# Shaping an antibody against a transcriptional regulator

The starting design is an antibody Fv that sits against the helices of a transcriptional regulator. Its light chain meets the stretch from K3 to R14. Its heavy chain covers E11, R14, I15 and W18, and reaches a second patch from L61 to K68.

Target: MEKSIARNISEARRIETWLHSQITEMGTTNVAKVAGVNKSTVSRWREKLVPNMSLLLAILLANREAGKGDMEA

Starting design: VH: QVQLVQSGAEVKKPGASVKVSCKASGYTFTSSYMVWVRQAPGQGLEWMGDLLPLIDLKFYSENFKGRVTMTRDTSTSTVYMELSSLRSEDTAVYYCARLRTSIGLILHWGQGTLVTVSS VL: DIQMTQSPSSLSASVGDRVTITCQASQDINNHLSWYQQKPGKAPKLLIYYADSLADGVPSRFSGSGSGQDYTLTISSLQPEDFATYYCLQGFDPPLTFGQGTKLEIK

Binder residues carry H: for the heavy chain or L: for the light chain, while target residues have no prefix. Numbering runs sequentially along each chain. Every structure here, and every verdict on whether binding rises, falls or holds, is computed rather than measured. Each round tests a mutation against the parent sequence, the best design so far.

## CDR-L3 beside R7

L:G91 hydrogen-bonds to R7 through its backbone. Would you estimate that L:G91T strengthens, weakens or preserves binding?

Prediction: weakens, by this estimate, so the parent stays. The variant cannot be placed on the target with confidence, leaving no contacts to interpret. Threonine branches close to the backbone, which may suit this loop poorly.

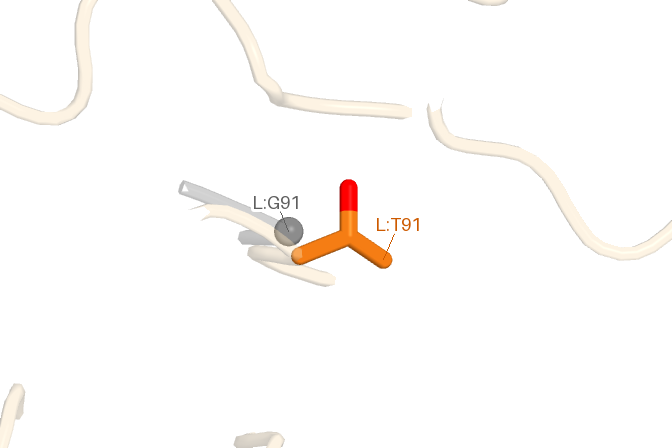
L:G91T overlaid on the parent's pose, with the old side chain gray and the new one orange; target residues, blue in these close-ups, are too distant to appear here. Each close-up shows one of several predicted models, with close polar atoms joined by dashes; only those that persist from model to model count as bonds in the text.

## CDR-H2 over W18

H:L57 rests against I15 and W18. Does H:L57M impair binding?

Prediction: no, it improves binding, and the mutation joins the parent sequence. Methionine keeps both contacts, and H:I55 now also leans on W18. A flexible, unbranched side chain probably lets the loop settle better onto this hydrophobic patch.

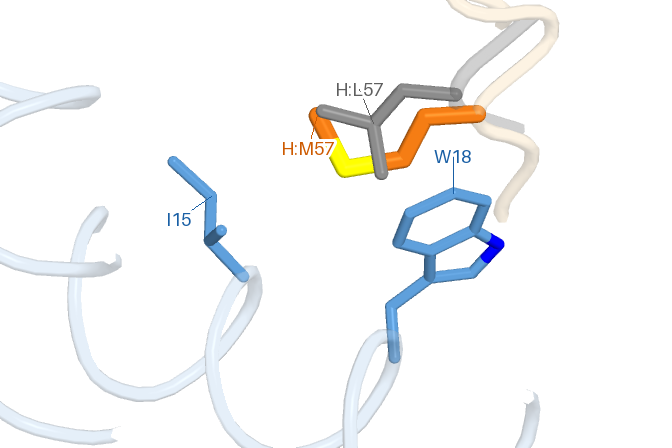
H:L57M with target I15 and W18.

Nearby, H:F59 lies against R14 and W18. Does H:F59Y give the target a stronger partner than the parent?

Prediction: no, a weaker one, and phenylalanine stays. Tyrosine still touches R14 and hydrogen-bonds to its backbone, but loses W18, while H:R100 loses its packing against E65. The new bond apparently cannot make up for disturbing the ring's fit.

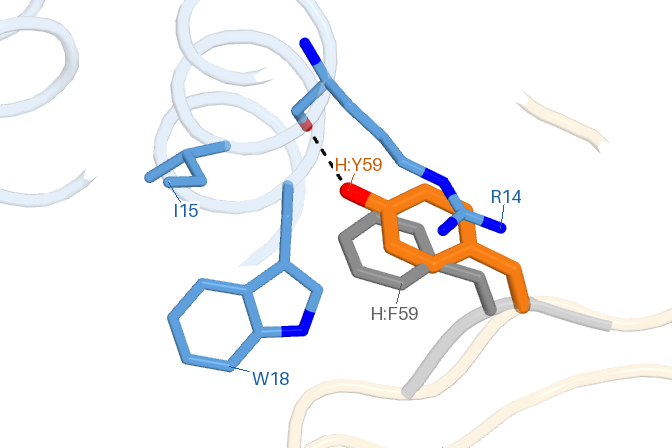
H:F59Y with target R14, I15 and W18.

## Around the rim

In the current parent, H:T28 only grazes R64. What is your estimate for H:T28Q: stronger, weaker or preserved binding?

Prediction: preserved, so the parent is unchanged. Glutamine hydrogen-bonds to R64, and H:S102 gains a hydrogen bond to E65. Such bonds may add little when they merely replace bonds to water.

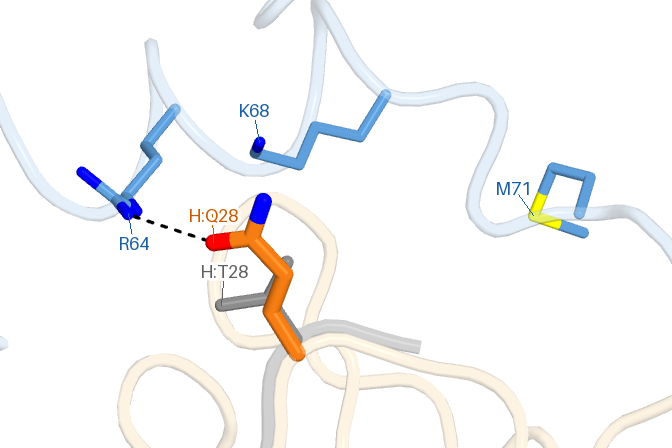
H:T28Q with target R64, K68 and M71.

L:D93 forms a hydrogen bond with S10. Does L:D93N impair binding?

Prediction: no, binding is left intact, and the parent stays. Asparagine makes the same bond, though H:T101 loses its packing against E11. The negative charge seems dispensable in this parent.

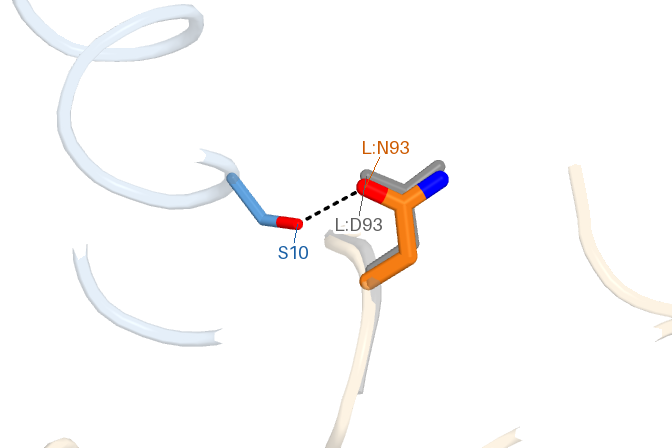
L:D93N with target S10.

H:I55 leans on W18. Does H:I55L make the antibody a stronger partner?

Prediction: no, an equivalent one, and isoleucine is retained. Leucine only brushes W18 and the target's own L57, which suggests that close packing here is not critical.

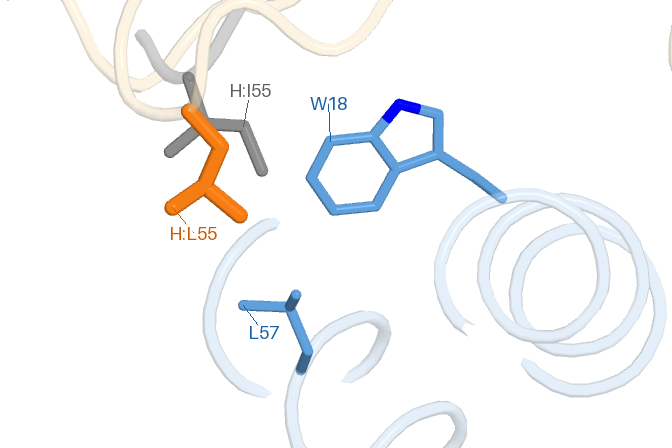
H:I55L with target W18 and L57.

## CDR-L3 along the first helix

L:P94 sits against S10 and R14. Would L:P94N strengthen, weaken or preserve binding?

Prediction: it strengthens binding and is carried forward. Asparagine hydrogen-bonds to R7, S10 and E11, also bonds to S10 through its backbone, and still touches R14. H:T101 gains bonds to R7 and E11, and H:F59 reaches I15, although H:Y33 lets go of E11 and L:H32 stops packing against R7. Proline has no hydrogen-bond donor, so an amide likely serves this polar surface better.

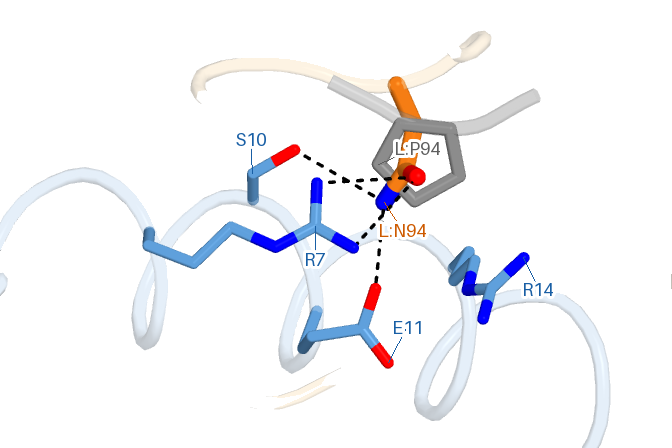
L:P94N with target R7, S10, E11 and R14.

## CDR-H1 near R64

H:S31 makes only glancing contact with R64. Does H:S31Q impair binding?

Prediction: no, binding holds, and serine stays. Glutamine engages R64 just as faintly, so extra length alone seems to offer little. Elsewhere H:R100 bonds to the E65 backbone, H:L105 touches M71 and H:H108 touches D70, with no net benefit.

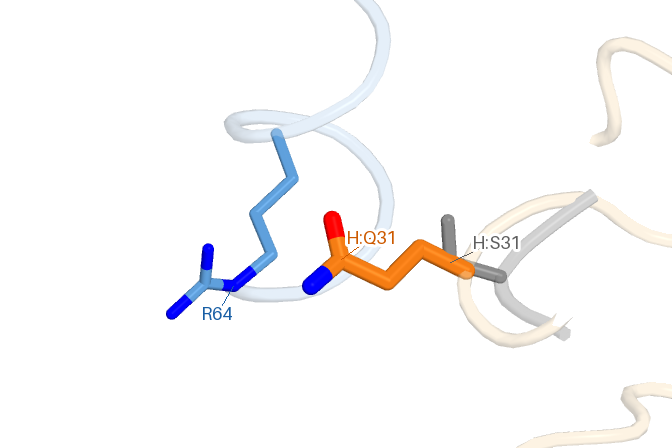
H:S31Q with target R64.

## CDR-L3 from R7 to R13

L:L96 is just within reach of R7. Does L:L96F give the target a stronger partner?

Prediction: no, a weaker one, so it is dropped. The ring presses against R7, L:H32 regains its packing there, and H:Y33 bonds to E11 again. However, L:N94 loses its bonds to R7 and E11, and H:F59 leaves I15. The bulky ring may crowd the polar network.

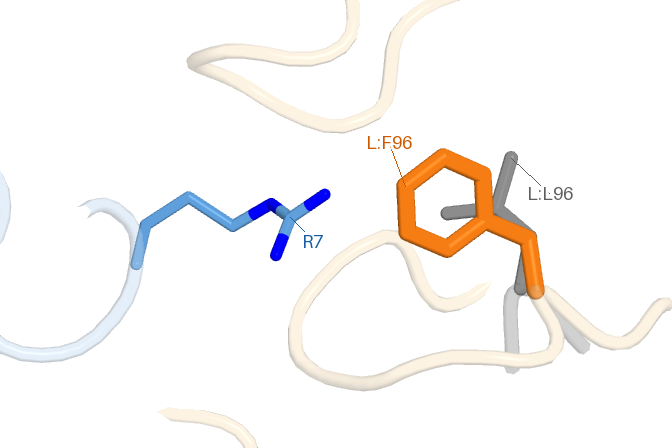
L:L96F with target R7.

L:G91 still holds R7 by a backbone hydrogen bond. By your estimate, does L:G91L strengthen, weaken or preserve binding?

Prediction: strengthens, and leucine enters the parent sequence. The backbone bond survives, and H:Y33 now bonds to E11 and nestles against E11 and R14. H:T101 gives up its bonds to R7 and E11, and H:F59 loses I15. Size alone is unlikely to explain the threonine result: leucine branches farther out and may support the loop better, though the parent has also changed since that round.

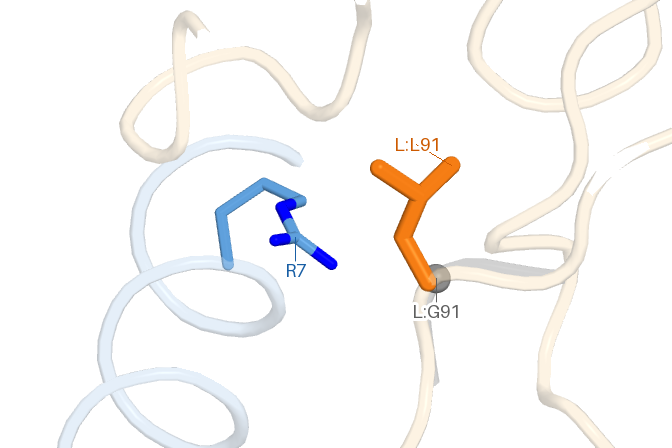
L:G91L with target R7, the earlier binder overlaid on the new pose.

L:F92 now bonds to S10 and R13 through its backbone and also lies against R13. Does L:F92T impair binding?

Prediction: yes, severely, and phenylalanine stays. The backbone bonds remain, but the packing against R13 disappears, as does the bond from L:H32 to S10. New contacts from L:Y49 to A73 and from the L:L91 backbone to S10 do not compensate. A broad ring probably covers arginine in a way that threonine cannot.

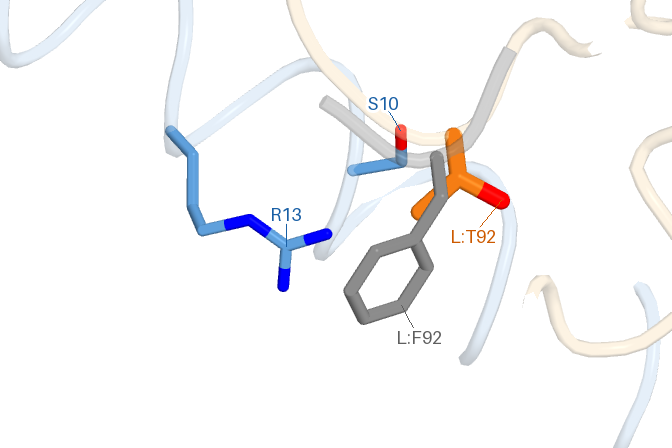
L:F92T with target S10 and R13.

## CDR-H1 and CDR-H2 beside the arginines

H:S31 by now rests against R64. Does H:S31D yield a stronger partner than the parent?

Prediction: yes, a stronger partner, and the mutation is kept. Aspartate preserves the contact and adds a salt bridge to R64, while H:S32 gains a hydrogen bond to E65. Since neutral glutamine made no difference earlier, the complementary charge is the likely cause.

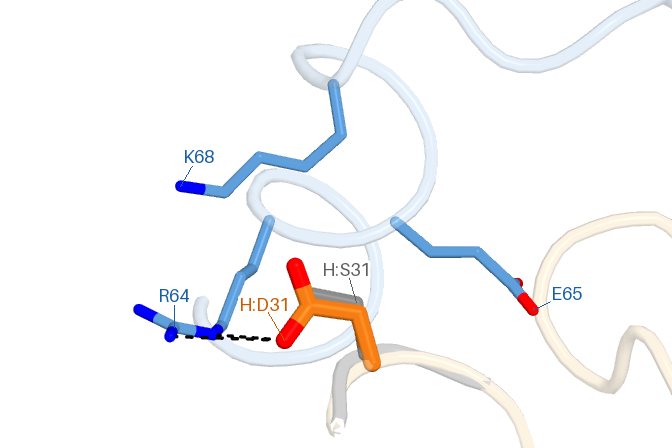
H:S31D with target R64, E65 and K68.

H:F59 continues to touch R14 and W18. Would you expect H:F59L to strengthen, weaken or preserve binding?

Prediction: it weakens binding greatly and is discarded. Leucine still touches both residues, so its own contacts do not explain the drop. H:D31 and H:T101 gain contacts with E65, but H:T101 loses contacts with R7 and E11, and L:H32 loses its bond to R7. Together with the tyrosine result, this suggests a site fitted to a flat, nonpolar ring.

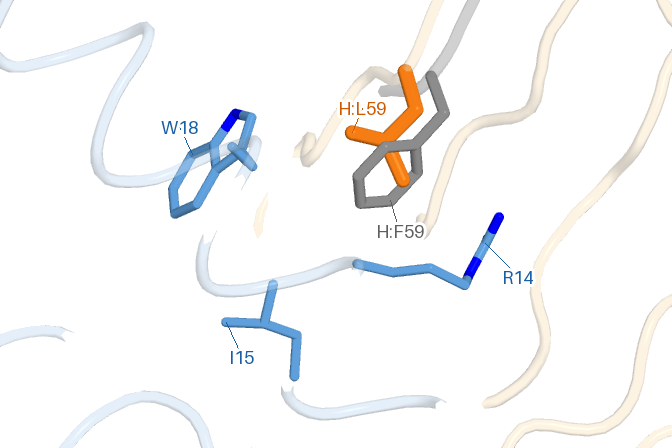
H:F59L with target R14, I15 and W18.

## CDR-H3 and the target's tail

H:R98 forms a salt bridge with D70. Does H:R98Y impair binding?

Prediction: yes, drastically, so arginine stays. No reliable placement emerges for the variant. Tyrosine cannot supply the positive charge, and the swap may also unsettle the base of CDR-H3.

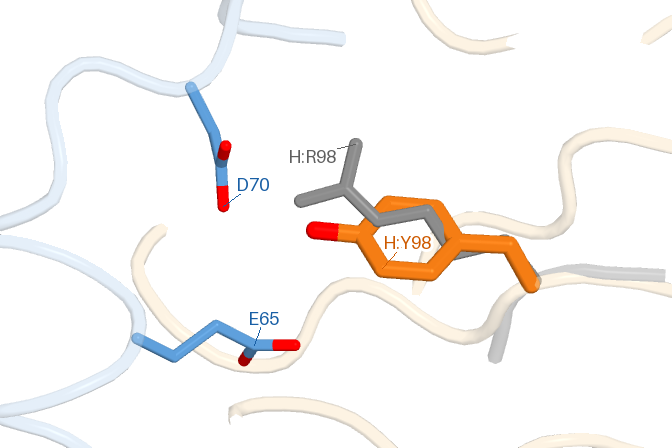
H:R98Y overlaid on the parent's pose, with target E65 and D70.

H:I103 lightly brushes R7 and A73. Does H:I103D give the target a stronger partner?

Prediction: no, a far weaker one, and isoleucine stays. Aspartate only skims R7, forming no salt bridge, and the antibody shifts on the target. H:Q1 and H:G26 make backbone bonds with M71, and H:V2 meets D70. Meanwhile H:R100 loses its salt bridge to E65, H:T101 its packing against E11, and H:S102 its packing against A62. Isoleucine may help shape the loop despite its faint target contacts.

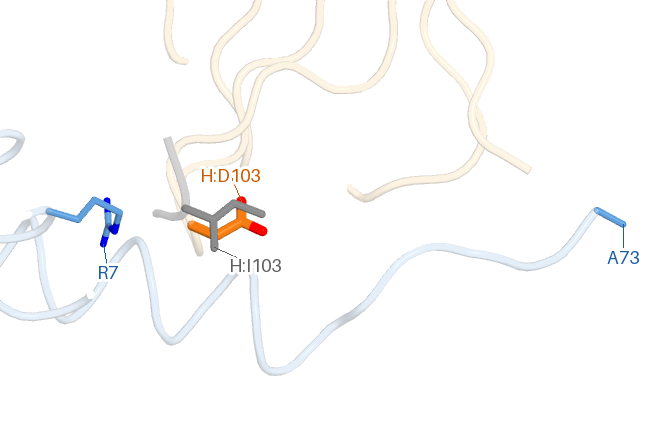
H:I103D with target R7 and A73.

## What this target wants

The best design combines H:S31D, H:L57M, L:G91L and L:P94N. It is predicted to bind far better than the start, with a confidently modelled interface.

Final design: VH: QVQLVQSGAEVKKPGASVKVSCKASGYTFTDSYMVWVRQAPGQGLEWMGDLLPLIDMKFYSENFKGRVTMTRDTSTSTVYMELSSLRSEDTAVYYCARLRTSIGLILHWGQGTLVTVSS VL: DIQMTQSPSSLSASVGDRVTITCQASQDINNHLSWYQQKPGKAPKLLIYYADSLADGVPSRFSGSGSGQDYTLTISSLQPEDFATYYCLQLFDNPLTFGQGTKLEIK

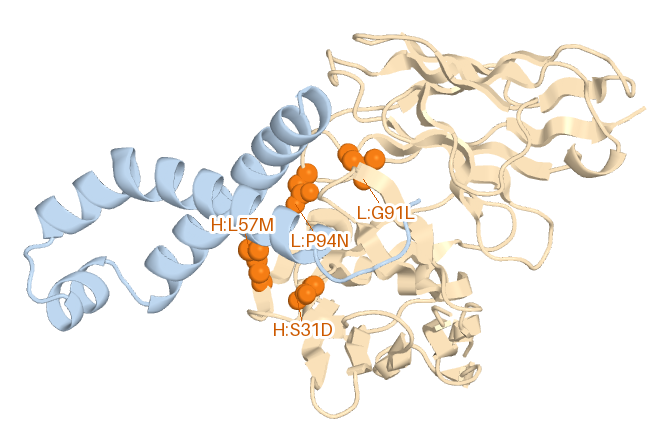
The final complex, with the target pale blue, the binder pale orange and the side chains that differ from the start as orange spheres.

The predictions favor nonpolar cover for I15 and W18, with flexible methionine at H:57. They also favor phenylalanine at H:59, against R14 and W18, and at L:92, against R13.

Opposite charges carry much of the modelled interface: H:D31 pairs with R64, H:D50 with R14, H:R98 with D70 and H:R100 with E65, although H:D50 and H:R100 were never varied. Along the first helix, the predictions prefer leucine at L:91, whose backbone holds R7, and asparagine at L:94, whose hydrogen bond goes to R14 in the final model. H:28, H:55 and L:93 tolerate the mild swaps tried.

The predictions argue against replacing either phenylalanine, giving up H:R98, or introducing threonine at L:91, a bulky ring at L:96 or a negative charge at H:103. An added contact is no guarantee of better predicted binding, so judge each mutation by what happens to its neighbours as well.